Designing a nanobody against bacterial sigma factor RpoD

A surface that mixes oily side chains with charged ones poses a double problem: a binder must bury the first without stranding the second away from water or a partner. Our site on the bacterial RNA polymerase sigma factor RpoD is such a surface. All structures here are predictions, and each effect on binding comes from calculation, not experiment.

The target: MIENPVDYTTRIVLREQLDEVLDTLTDREENVLRLRFGLDDGKMRTLEDVGKVFNVTRERIRQIEAKALRKLRQPSRSKPLRDFIED

The starting nanobody: QVQLVETGGGSVQAGDSLTLSCAASERISSFEFLGWYRQVPGKEREPVAALFKLFGTINYADSVEGRFTISRDNAKNTMYLRMSSLKPEDTAVYYCAASFVLRSLDDLDYWGQGTQVTVSS

Backbone model:
């Protein structure tokens, strides 16, 4: 079972679903995840680099990242992401 | 105990291609994160390519964008890194990494032992 032939179509669909799920986060949480993981431009960034963008410490970014990721896996908020995390 | 084993490293000339493989002892579809990192002696390990199941995205470091492609074959429990247009700057030990639960890009749960890639000019 290889899913490579549908990667582009899946990516388009997943992107739309991702935007909806990220709307459940605060704007700060969403923007931190987008920069940290390169969700818009494909470029992953270090905690320090993201901290510079928001004028906060790397530890603060780490805390925001951890909180945002935890919120995404709560059952009521994880339904749109079921295809992307463990069954 | 999850085990990750890299293969496919070696010595090549600039402009050549190589494909690295990472075989996992667990189902790779179960990981929220799969990725490749590389390390040059004396420098910090850096991310090269990442497959974020949690976000449904594939992301690359700027230095390899357009030249490297991460992929997976769930039936073979194997992740791949296809490296094209290799440059001497790509010389490094390459590691595969994975986490069942992604809590941070800086603290991944499982790492392979690494495979050397050497690119001569």

Numbering runs sequentially along each chain, not by an antibody scheme. Mutations are always in the binder, and the starting sequence is our first lead.

We begin with E32L in CDR1 and G56F and N59Y in CDR2. The lead has no reliable docked position, so the old residues have no assignable contacts. After these mutations, the binder is predicted to lose affinity. Its placement remains uncertain, leaving no structural explanation.

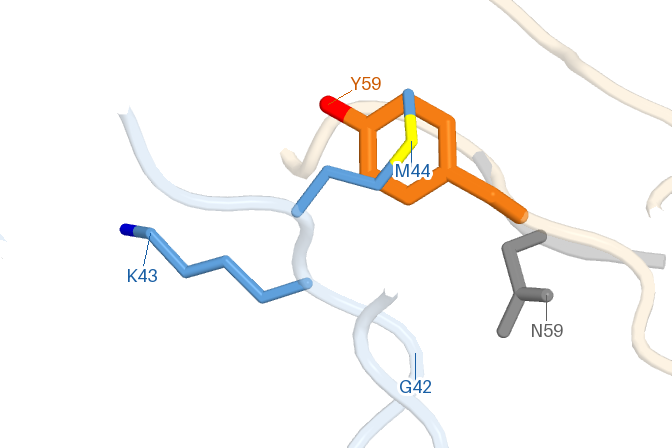
N59Y near target G42, K43 and M44, with the old binder laid onto the new pose; old side chains are gray, new ones orange and target residues blue. In every panel, a dashed line is a polar contact in that particular model; only those that persist from model to model count as bonds in the text.

E32Q alone removes a charge from CDR1, again with no known contacts. The predicted verdict on binding is unfavorable. This design does not dock convincingly either.

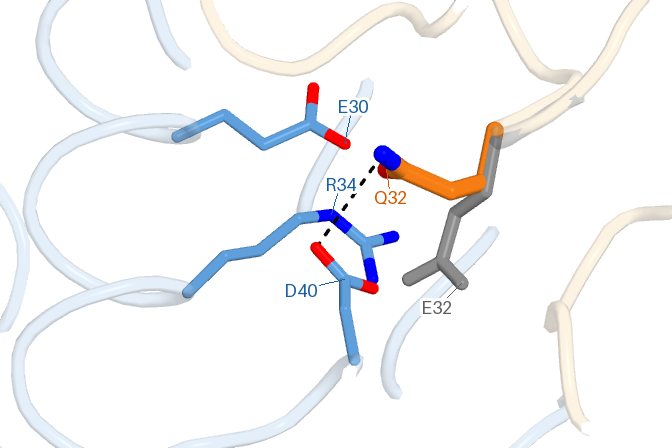
E32Q near target E30, R34 and D40, with the old binder laid onto the new pose.

The next design combines E32R, K53V and L102Y, one in each CDR, all at residues without known partners. Versus the current lead, it is probably the weaker binder. With its position still unresolved, no single mutation can be blamed.

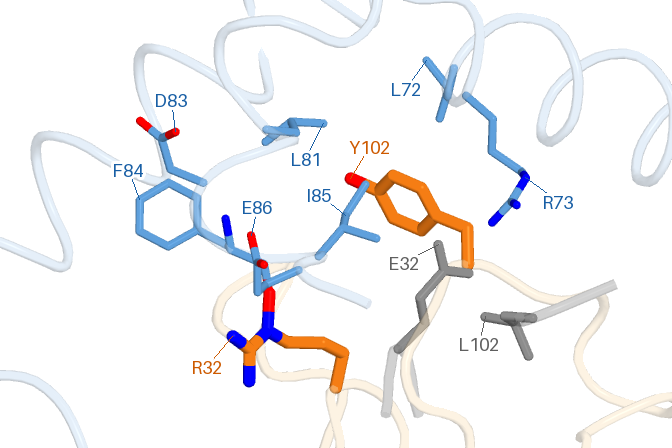
L102Y and E32R with target L72, R73, L81 and D83 through E86.

L105F replaces a CDR3 leucine whose surroundings are likewise unknown. The model expects binding to rise sharply. A credible complex appears, with F105 against target L33, R36, F37, E65 and L69 and its backbone hydrogen-bonded to E65. The broad, rigid ring plausibly anchors the loop where leucine cannot. This design becomes the lead.

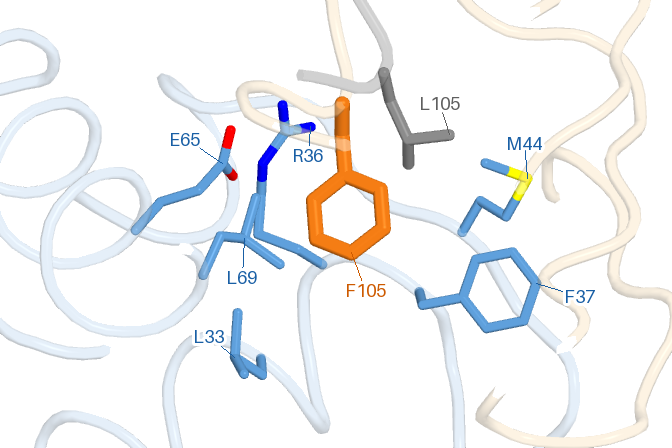
L105F with target L33, R36, F37, M44, E65 and L69.

Now take L51F, F55L and R103K. In CDR2, L51 grazes target F37, while F55 lies against L18, L33, F37 and L39; in CDR3, R103 sits near the like-charged target R73. After these mutations, the binder shows a large predicted loss of affinity. F51 finds no stable partner, L55 keeps only L18 and L39, and K103 brushes F37, L69 and R73. Binder L54 also leaves target L72. Thinner hydrophobic packing may be responsible, but the three effects cannot be separated.

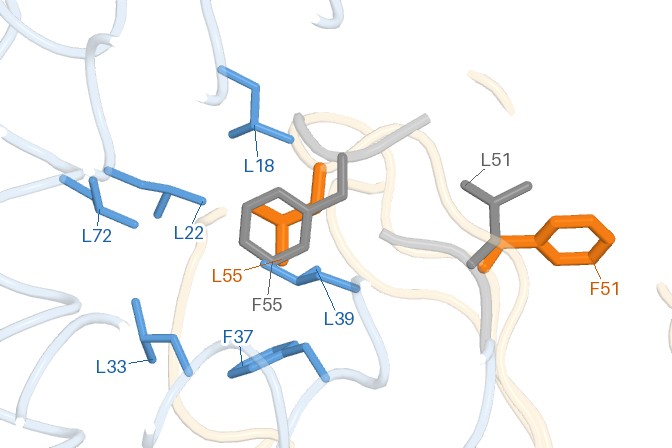
F55L and L51F with target L18, L22, L33, F37, L39 and L72.

F55V, F105V and D106S alter the two rings flanking target F37 and an aspartate that forms a salt bridge with target R36. The computed verdict is strongly unfavorable. The binder no longer has a dependable position, presumably because so much packing and a charge pair disappear together.

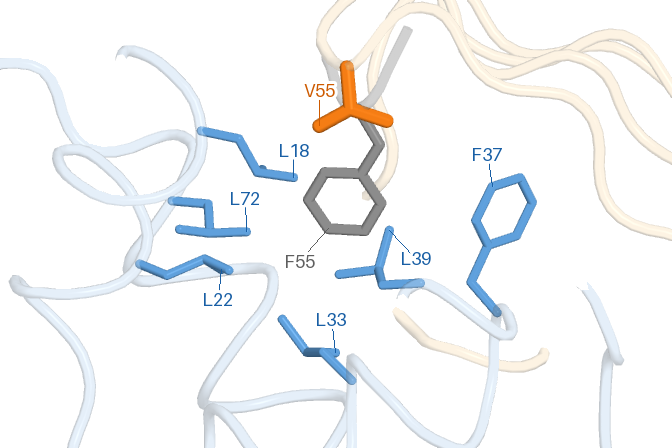
F55V, laid onto the earlier pose, with target L18, L22, L33, F37, L39 and L72.

Consider F52I, G56I and D106E. F52 rests on target F37 and L69, G56 has no lasting contact, and D106 pairs with R36. Versus the current lead, this variant is probably the stronger binder. I52 keeps F37, I56 reaches target L14, and E106 retains the salt bridge, though near the like-charged E65. Binder L102 gains target L72 and F105 gains M44, while binder F33, E44 and A50 lose contacts. The added hydrophobic reach may help, but credit belongs to the set, and all three are carried forward.

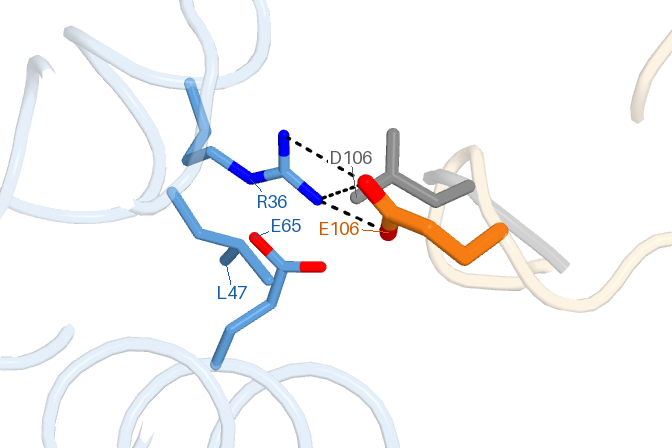
D106E with target R36, L47 and E65.

E106D shortens the acid that now pairs with target R36 beside E65. The model expects binding to fall. D106 holds no consistent contact. Aspartate reached R36 in the earlier lead, so the revised interface seems to need glutamate's extra methylene.

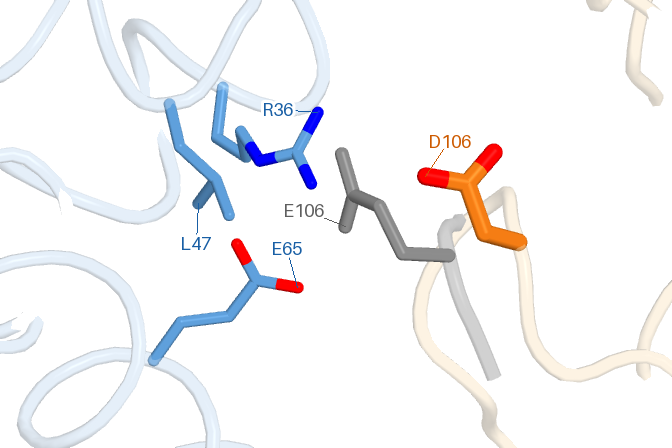
E106D with target R36, L47 and E65.

L54I changes a CDR2 leucine nestled against target L72 and L81. After it, predicted affinity is about level with the current lead. I54 only skims L18, V21 and L72, suggesting some tolerance for the shape of this aliphatic side chain. The lead keeps leucine.

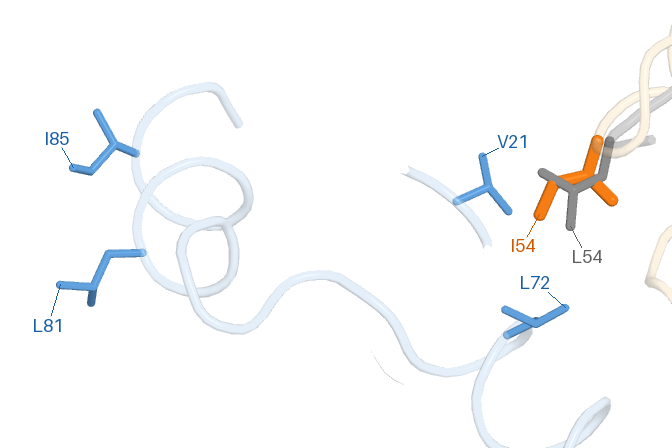
L54I with target V21, L72, L81 and I85.

L102G removes a side chain that covers target L69 and L72, at a residue whose backbone hydrogen-bonds to R73. The predicted verdict is strongly unfavorable. The hydrogen bond survives but the packing goes, and CDR2 contacts shift. The leucine's buried surface probably matters, and glycine may also loosen the loop.

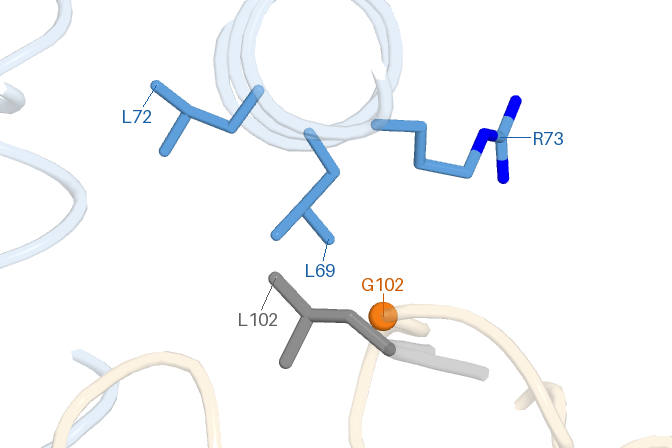
L102G with target L69, L72 and R73.

Next come I52A, N59D and E106L. I52 touches target F37, N59 hydrogen-bonds to the F37 backbone and rests on M44, and E106 pairs with R36. Versus the current lead, this is probably a much weaker binder. It cannot be placed reliably. Each change has a plausible cost: alanine covers less, aspartate cannot donate a hydrogen bond, and leucine cannot form a salt bridge.

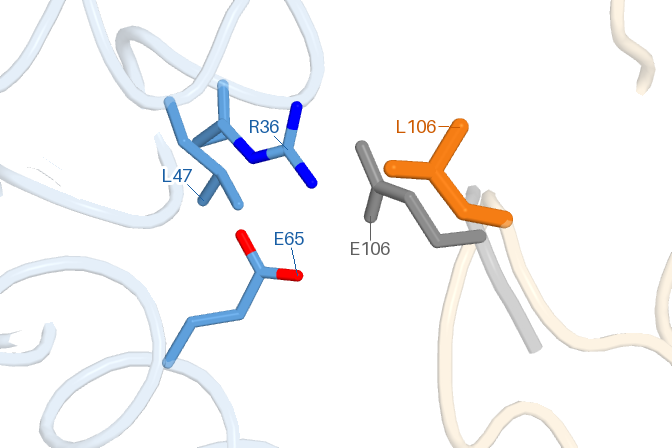
E106L, laid onto the earlier pose, with target R36, L47 and E65.

F105L restores the original leucine where the ring now meets target R36, F37 and M44. The model expects binding to fall steeply. Confidence in the docking is lost despite the other retained mutations, supporting the idea that this ring anchors the interface.

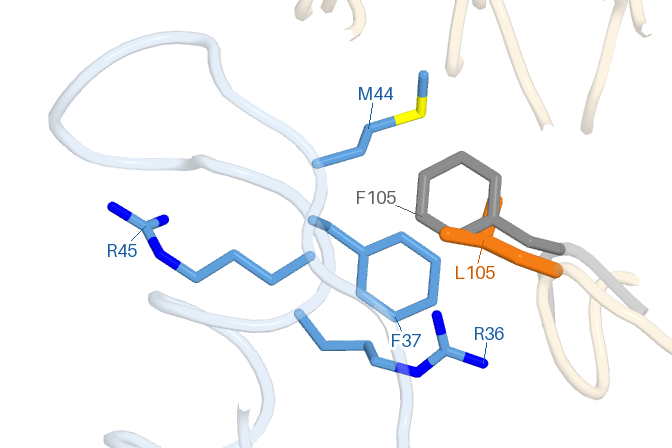
F105L with target R36, F37, M44 and R45.

F33Y, L54W and N59L change a CDR1 residue grazing target F37, the leucine on L72 and L81, and the asparagine bonded to the F37 backbone. After them, the binder shows a large predicted loss of affinity. Y33 has no steady partner, W54 spreads over target L18, V21, L72, S78 and L81, and L59 touches F37, G38, G42 and M44 without the hydrogen bond. Wider contact need not mean better fit: crowding or the missing bond could be responsible.

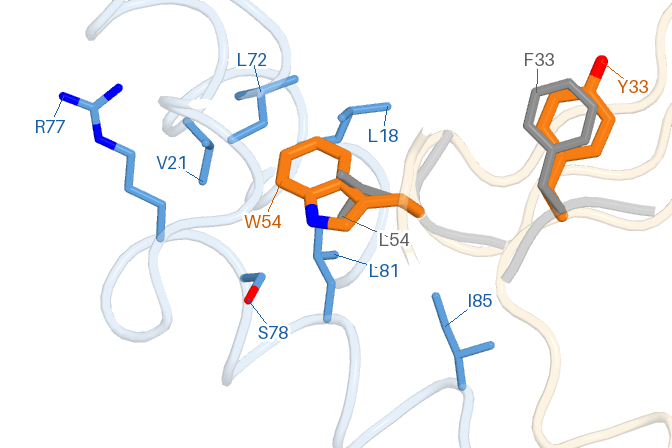
L54W and F33Y with target L18, V21, L72, R77, S78, L81 and I85.

F55L is now tested alone, where the ring contacts target L18, F37, L39 and L72. The computed verdict is favorable. L55 keeps only F37 and L39, but its neighbors gain: L54 meets target V21, T57 hydrogen-bonds to the F37 backbone, and N59 packs against F37. The smaller residue may let CDR2 settle closer. Its earlier appearance involved other mutations and a different lead, so the results need not conflict. This design becomes the lead.

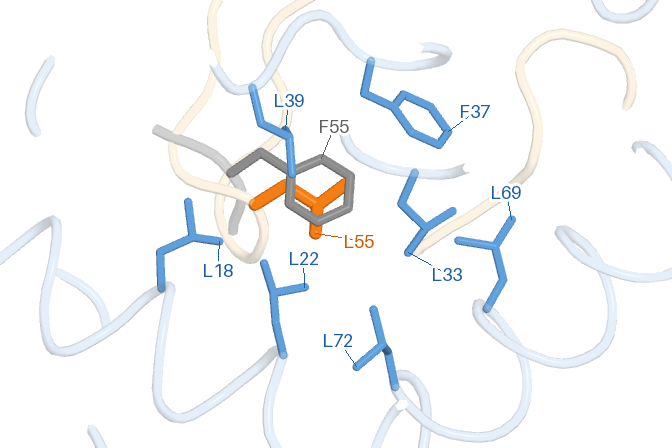
F55L with target L18, L22, L33, F37, L39, L69 and L72.

R103T removes the positive charge next to target R73. Versus the current lead, the variant is probably about an equally good binder. T103 lightly touches F37, L69 and R73, and binder E32 gains a salt bridge with target R82. Any repulsion seems minor or offset, and the lead keeps arginine.

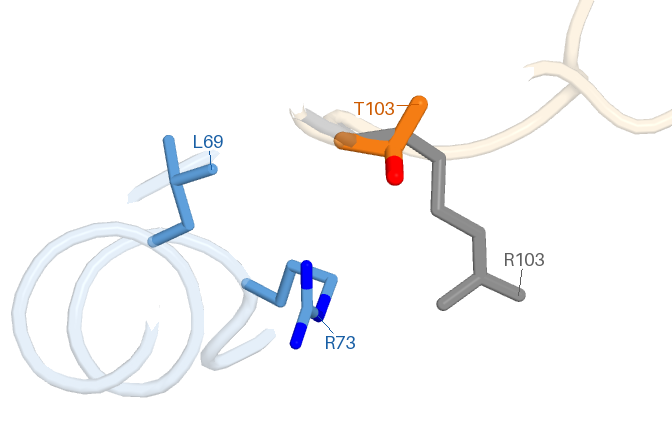
R103T with target L69 and R73.

L55I, T57S and I58L are conservative CDR2 swaps. L55 lies on target F37 and L39, T57 bonds to the F37 backbone and touches L39, and I58 grazes G42. The model expects binding to fall sharply. No trustworthy complex remains. Altered branching and a lost methyl group may spoil a close fit, though none is tested alone.

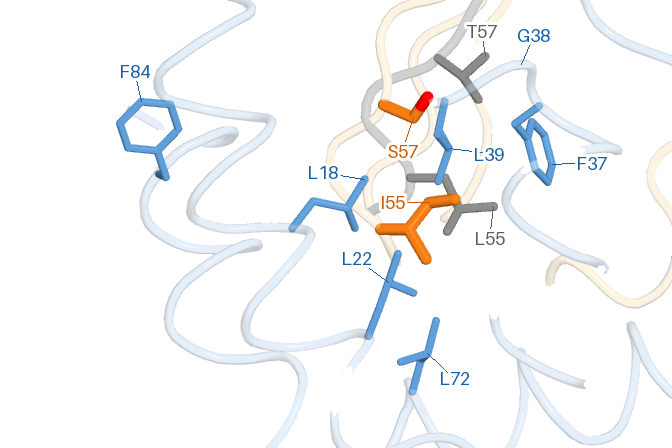
L55I and T57S with target L18, L22, F37, G38, L39, L72 and F84.

The best design overall carries F52I, F55L, G56I, L105F and D106E. It has a confidently modelled interface and is predicted to bind far better than the start.

Its sequence: QVQLVETGGGSVQAGDSLTLSCAASERISSFEFLGWYRQVPGKEREPVAALIKLLITINYADSVEGRFTISRDNAKNTMYLRMSSLKPEDTAVYYCAASFVLRSFEDLDYWGQGTQVTVSS

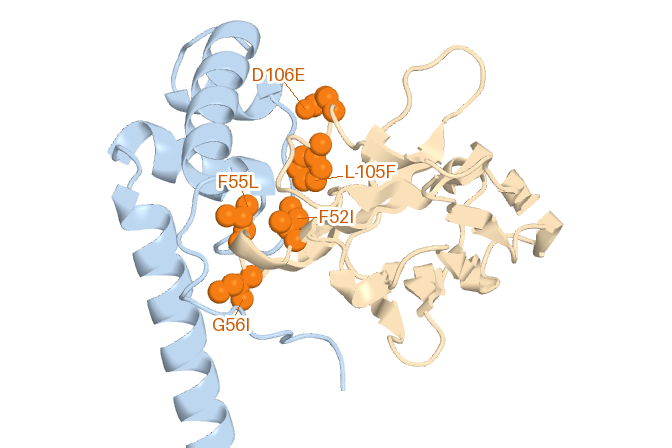
The final complex, with the target pale blue, the binder pale orange and side chains that differ from the start as orange spheres.

The predictions favor a hydrophobic grip around target F37. The best-supported requirements are in CDR3: phenylalanine at 105 against target R36, F37 and M44, leucine at 102 over L69 and L72, and glutamate at 106 to reach R36. In CDR2, they favor medium-sized aliphatic residues: leucine at 55, leucine or isoleucine at 54, and, with less direct evidence, isoleucines at 52 and 56.

Polar contacts frame this core. Binder T57 and N59 hydrogen-bond to the target F37 backbone, and S104 to R36 and E65. From the framework, Y60 bonds to the backbone of target G42 and M44, while D62 and R72 pair with target K43 and E86. Position 103 accepts arginine or threonine. The predictions argue against shrinking 102, 105 or 106, and for caution in adding bulk to CDR2 or altering its hydrogen-bonding residues.